# Substitutions in a nanobody against a Nitratireductor response regulator

The starting design is a nanobody (VHH) that rests its CDR1 and CDR2 loops against a mostly helical patch of its target, a response regulator from Nitratireductor. All structures and binding effects described here are computed, not measured.

Target sequence, which may be one domain of the protein: MKQKLLDGLQIMLVEEEALIAMDMEQLCYDNGAARVVTFGTLSSAAAHAATASVDAAILDIRLQGQWATELGHTLAARQVPFIFATSYTDAEPIFTEFPGAIIVPKPYSDTELMQALVQATRTVRSRESS

Starting nanobody: QVQLVESGGGLVQAGGSLRLSCVVSGSTFSTKTVGWYRQAPGKQRELVAAISPSGYTAYVDSVKGRFTISKDNAKKTVYLQMNSLKPEDTADYFCNLLVGLGRGLGVWGQGTQVTVSS

Numbering runs sequentially along each chain and follows no antibody scheme. In the binder's CDR2, Ala50, Tyr56 and Ala58 gather around the target's Met22 and its nonpolar neighbours, while Ser52 and Ser54 hydrogen bond to the target's Glu25. Further along the helix, the binder's Thr33 hydrogen bonds to Gln26, its Thr31 and Pro53 lie against Tyr29, and its Lys32 forms a salt bridge with Asp30.

## Step 1: Arginine in place of Leu98

The binder's Leu98, in CDR3, only grazes the target's Gln26. Arginine here is predicted to be neutral, and leucine stays. Arg98 lies against Gln26 and forms a salt bridge with the target's Asp23, while the binder's Leu101 meets the target's Leu27. The cost of stripping water from the charges may cancel these gains.

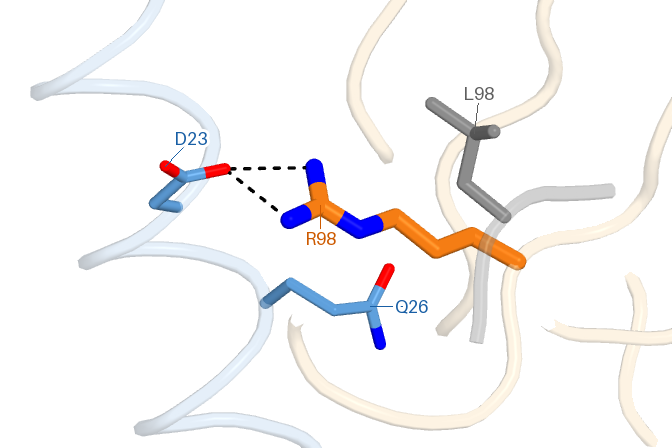
Arginine (orange) in place of Leu98 (gray), with the target's Asp23 and Gln26 in blue. In every panel, a dashed line is a polar contact in that particular model; the text counts only contacts that most of the models share.

## Step 2: Serine in place of Tyr56

Tyr56, in CDR2, covers the target's Ala18, Ala21, Met22 and Thr38. With serine, predicted affinity is far lower, and the substitution is dropped. The binder has no reliable placement, probably because a small polar side chain leaves this largely nonpolar patch uncovered.

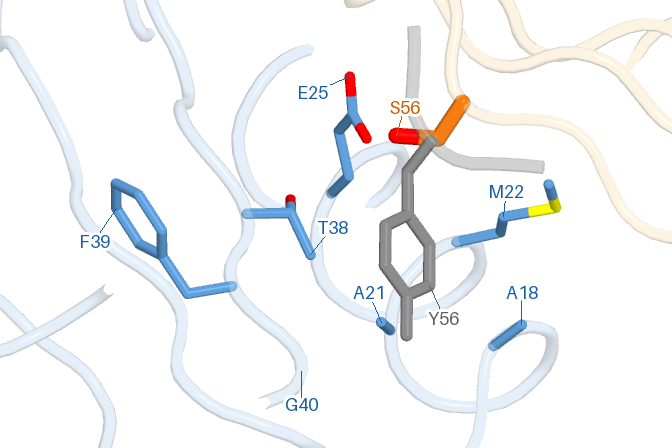
Serine in place of Tyr56, near the target's Ala18, Ala21, Met22 and Thr38.

## Step 3: Leucine in place of Tyr56

The same tyrosine, lying over the same patch, now becomes leucine. The substitution is predicted to be beneficial and gives the best design so far. Leu56 gives up the target's Ala18 but still contacts Ala21, Met22 and Thr38. A compact hydrophobic side chain seems to fit more comfortably than the ring while supplying the bulk that serine lacks.

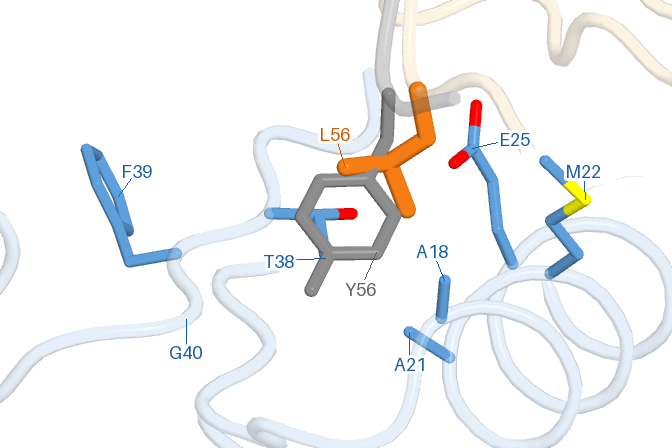
Leucine in place of Tyr56, near the target's Ala18, Ala21, Met22 and Thr38.

## Step 4: Tyrosines in place of Ala50 and Ser52, arginine in place of Leu56

All three positions lie in CDR2. Ala50 touches the target's Met22, Ser52 bonds to its Glu25, and Leu56 covers its Ala21, Met22 and Thr38. The combination is predicted to be strongly deleterious and is discarded. No dependable binding arrangement emerges. Larger side chains plausibly crowd the helix, though no single substitution can be blamed.

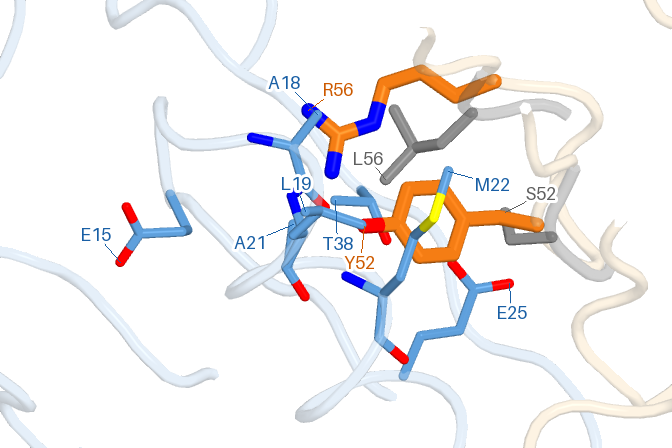
Arginine in place of Leu56 and tyrosine in place of Ser52, overlaid on the earlier pose near the target's Ala21, Met22, Glu25 and Thr38.

## Step 5: Arginine in place of Lys32

In CDR1, Lys32 pairs with the target's Asp30. Arginine leaves predicted affinity about the same, so lysine remains. Arg32 preserves the salt bridge and leans on the target's Gln26, but the binder's Thr33 loses a hydrogen bond to that glutamine. The trade appears even.

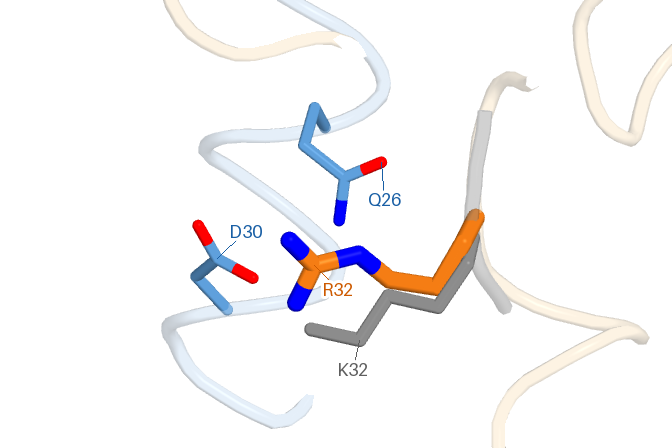
Arginine in place of Lys32, beside the target's Gln26 and Asp30.

## Step 6: Arginine in place of Ile51

Ile51, in CDR2, makes only glancing contact with the target's Met22. Predicted affinity is higher with arginine, which joins Leu56 in the best design so far. Arg51 is just as marginal a partner for Met22. Elsewhere, the binder's Leu101 gains a backbone hydrogen bond to the target's Asp23, while its Lys32 loses the bridge to Asp30 and its Ala58 slips off Met22. These contacts do not clearly explain the gain, which may be indirect.

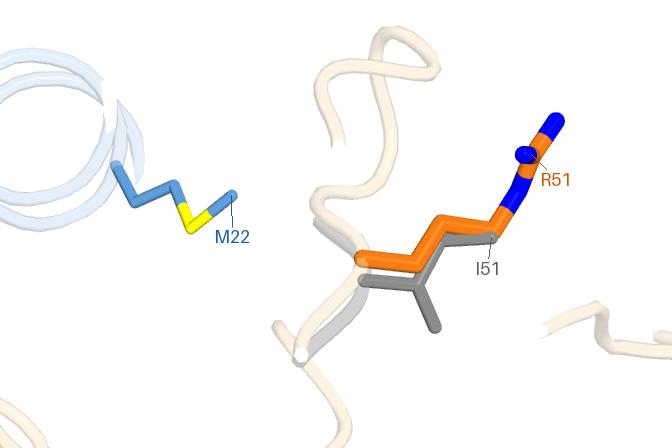
Arginine in place of Ile51, with the target's Met22.

## Step 7: Proline in place of Arg51

The new arginine, on the fringe of the target's Met22, becomes proline. Predicted affinity falls sharply, and Arg51 is retained. The variant cannot be placed on the target with confidence. Proline restricts the backbone and lacks an amide hydrogen, so it may distort the strand carrying the binder's Ala50 and Ser52.

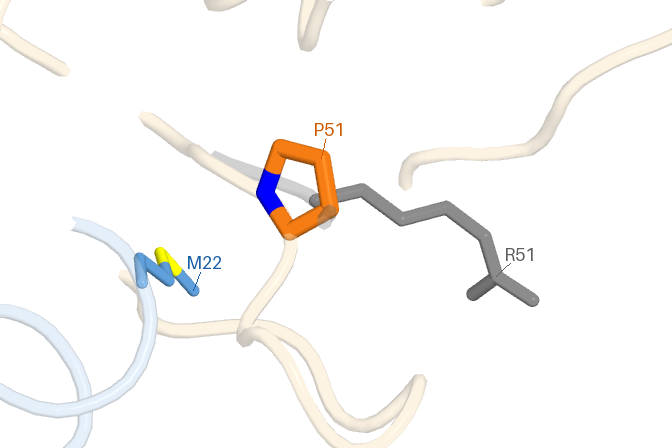
Proline in place of Arg51, overlaid on the earlier pose beside the target's Met22.

## Step 8: Arginine in place of Lys32, alongside Arg51

In the best design so far, Lys32 merely brushes the target's Gln26. Arginine is predicted to be neutral and is not carried forward. It sits more fully against Gln26 but makes no salt bridge to Asp30, and the added packing apparently counts for little.

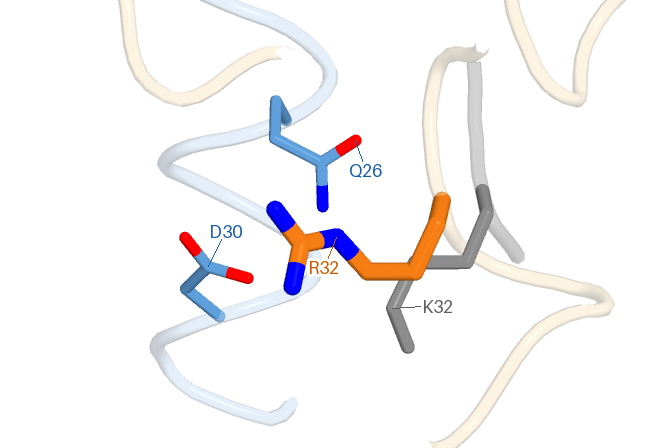
Arginine in place of Lys32, with the target's Gln26 and Asp30.

## Step 9: Arginine in place of Lys32, tyrosine in place of Ala58, leucine in place of Val99

Lys32 skims the target's Gln26, Ala58 in CDR2 rests on its Leu19, and Val99 in CDR3 has no lasting contact with it. Predicted affinity is essentially unchanged, and none of the three is kept. Arg32 settles against Gln26, Tyr58 spans the target's Leu19 and Met22, and Leu99 finds no stable partner. Broader contact alone does not seem to be enough.

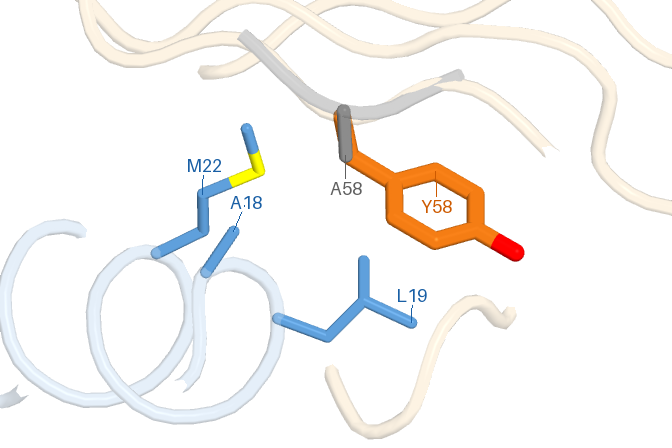
Tyrosine in place of Ala58, near the target's Ala18, Leu19 and Met22.

## Step 10: Glutamine in place of Ser52

Ser52, in CDR2, hydrogen bonds to the target's Glu25. Glutamine is predicted to be severely deleterious, so serine stays. The modelled complex has no well-defined arrangement. Glutamine can also donate hydrogen bonds, which suggests that length is the problem: there may be room only for a short side chain.

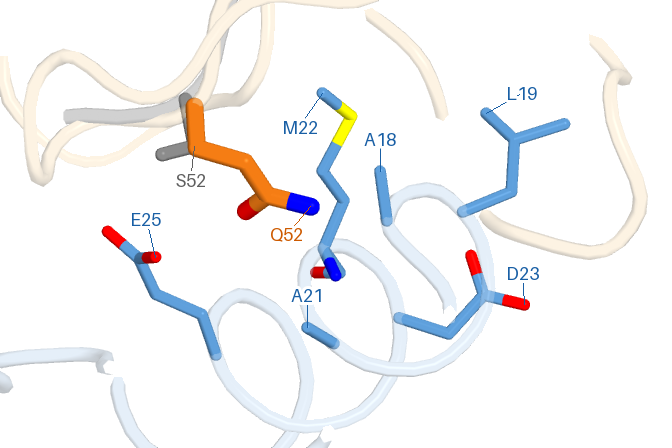
Glutamine in place of Ser52, overlaid on the earlier pose near the target's Ala21, Met22 and Glu25.

## Step 11: Asparagine in place of Pro53

Pro53, in CDR2, currently lies against the target's Glu25 and Tyr29. With asparagine, predicted affinity is lower, and proline is kept. Asn53 still touches Tyr29 and makes a backbone hydrogen bond to Glu25, while the binder's Lys32 regains its bridge to the target's Asp30. The contacts do not account for the loss. Proline's rigidity may help hold the flanking serines in position.

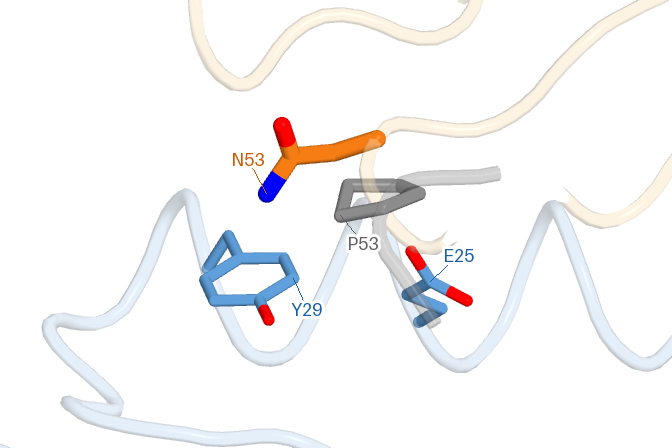
Asparagine in place of Pro53, beside the target's Glu25 and Tyr29.

## Step 12: Leucine in place of Arg51, tyrosine in place of Ala58, leucine in place of Val99

Arg51 hardly reaches the target's Met22, Ala58 contacts its Leu19, and Val99 has no consistent partner. This set is predicted to be deleterious and is set aside. The binder adopts a different pose, in which Leu51 and Tyr58 only graze Met22 and Leu99 remains unengaged. Tyr58 and Leu99 are tolerated in step 9, so losing Arg51 is a plausible cause, although that earlier variant also carries Arg32.

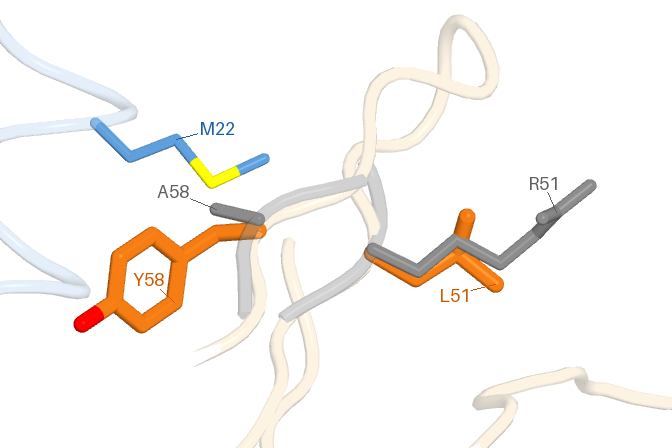
Tyrosine in place of Ala58 and leucine in place of Arg51 near the target's Met22, with the old binder overlaid on the new pose.

## Step 13: Histidine in place of Lys32, tryptophan in place of Ala50, isoleucine in place of Ala58

Lys32 lightly touches the target's Gln26, while Ala50 and Ala58 sit against its Met22 and Leu19, respectively. Predicted affinity is much lower, leaving the best design so far unchanged. No trustworthy pose is found. As in step 4, a large ring at position 50 may collide with Met22, but neither step tests that substitution alone.

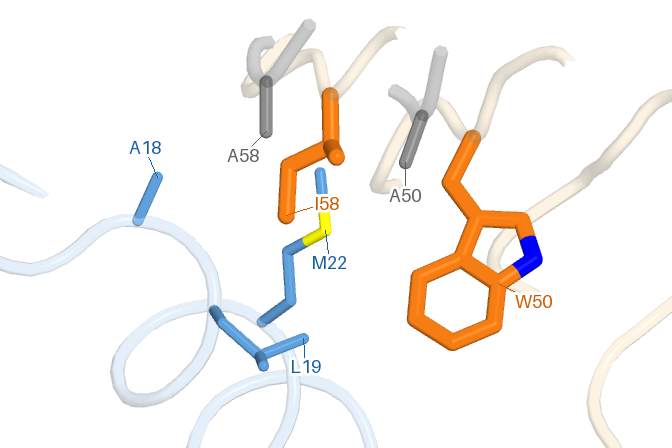
Isoleucine in place of Ala58 and tryptophan in place of Ala50, with the target's Ala18, Leu19 and Met22.

## Step 14: Arginine in place of Lys32, tyrosine in place of Ala58, glycine in place of Leu98

Lys32 and Leu98 both lie at the edge of the target's Gln26, and Ala58 rests on its Leu19. Together the substitutions are predicted to be beneficial, and all three enter the best design so far.

Arg32 contacts the target's Gln26 and bridges to its Asp30, Tyr58 covers its Leu19 and Met22, and Gly98 makes no persistent contact. The binder's Arg103 now lies along the target's Asp23 and Gln26, forming a salt bridge with the aspartate. In exchange, the binder's Thr33 loses a hydrogen bond to Gln26, and its Leu101 loses the backbone bond to Asp23. Since Arg32 and Tyr58 also appear in the neutral step 9, glycine may be letting CDR3 rearrange to bring Arg103 in. It is never tested alone, so the credit belongs to the combination.

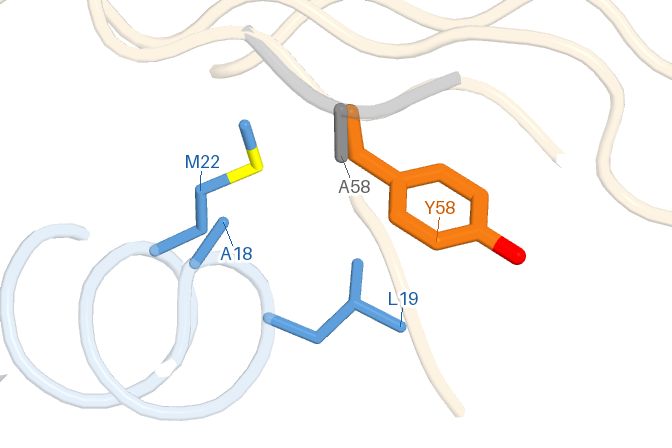
Tyrosine in place of Ala58, beside the target's Ala18, Leu19 and Met22.

## Step 15: Tyrosine in place of Leu56

Leu56, which covers the target's Ala21, Met22 and Thr38, reverts to the starting residue. The reversal lowers predicted affinity, and leucine stays. Tyr56 keeps Ala21 and Met22, reaches the target's Ala18 and hydrogen bonds to the backbone of its Glu16, but loses Thr38. As in step 3, leucine's fit appears to matter more than tyrosine's reach.

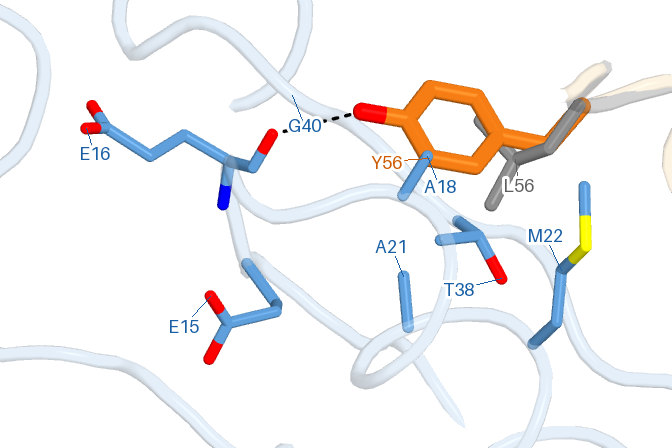
Tyrosine in place of Leu56, with the target's Glu16, Ala18, Ala21, Met22 and Thr38.

## Step 16: Tyrosine in place of Ser54

Ser54, in CDR2, hydrogen bonds to the target's Glu25 and Thr38 and also makes a backbone bond to Glu25. Tyrosine is predicted to be highly deleterious and is not adopted. The binder's position becomes uncertain. The ring probably cannot fit where serine sits, and it would carry the hydroxyl too far out to preserve those bonds.

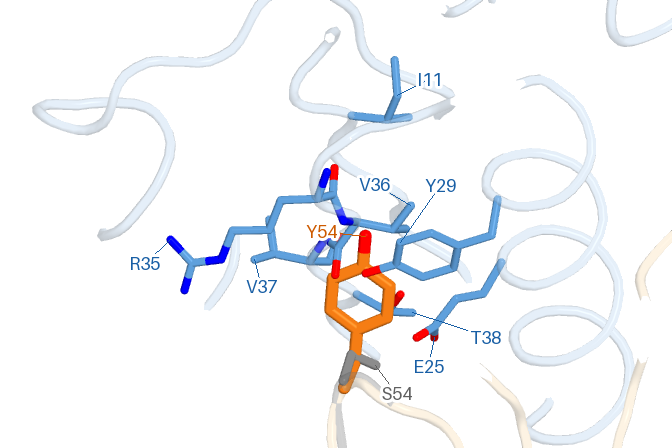
Tyrosine in place of Ser54, overlaid on the earlier pose near the target's Glu25, Tyr29, Val36, Val37 and Thr38.

## The resulting design

The best design overall comes from step 14 and differs from the start by Arg32, Arg51, Leu56, Tyr58 and Gly98. Its predicted affinity is far higher than the starting design's, and its interface is modelled with confidence.

Final nanobody: QVQLVESGGGLVQAGGSLRLSCVVSGSTFSTRTVGWYRQAPGKQRELVAARSPSGLTYYVDSVKGRFTISKDNAKKTVYLQMNSLKPEDTADYFCNLGVGLGRGLGVWGQGTQVTVSS

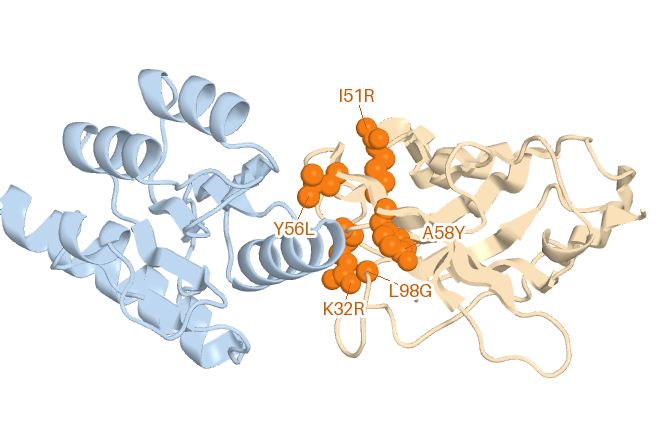
The whole final complex, with the target pale blue, the binder pale orange and the side chains that differ from the start as orange spheres.

## What this target wants from a binder

The predictions favor a closely fitted CDR2 over the target's nonpolar patch at Leu19, Ala21 and Met22. On the binder, this means a small Ala50 and a medium hydrophobic side chain at 56, where leucine is preferred to tyrosine and serine fares far worse. Tyr58 and the framework's Leu47 complete the cover, though neither is tested alone. Beside the target's Glu25, the favored arrangement is a short hydroxyl side chain at binder positions 52 and 54, with proline between them.

Positive side chains meet the surrounding acidic residues: the binder's Arg32 pairs with the target's Asp30, and its Arg103 with Asp23 and Asp110, possibly helped by a flexible Gly98. Arginine is also favored at 51, despite scant direct contact. Introducing arginine at 32 or 98 alone brings no predicted gain.

The predictions argue against longer or bulkier side chains at 52 and 54, proline at 51, asparagine at 53 and, less certainly, large rings at 50. Extra hydrogen bonds or salt bridges do not reliably raise predicted affinity, and preserving the shape of CDR2 against the helix appears to matter more.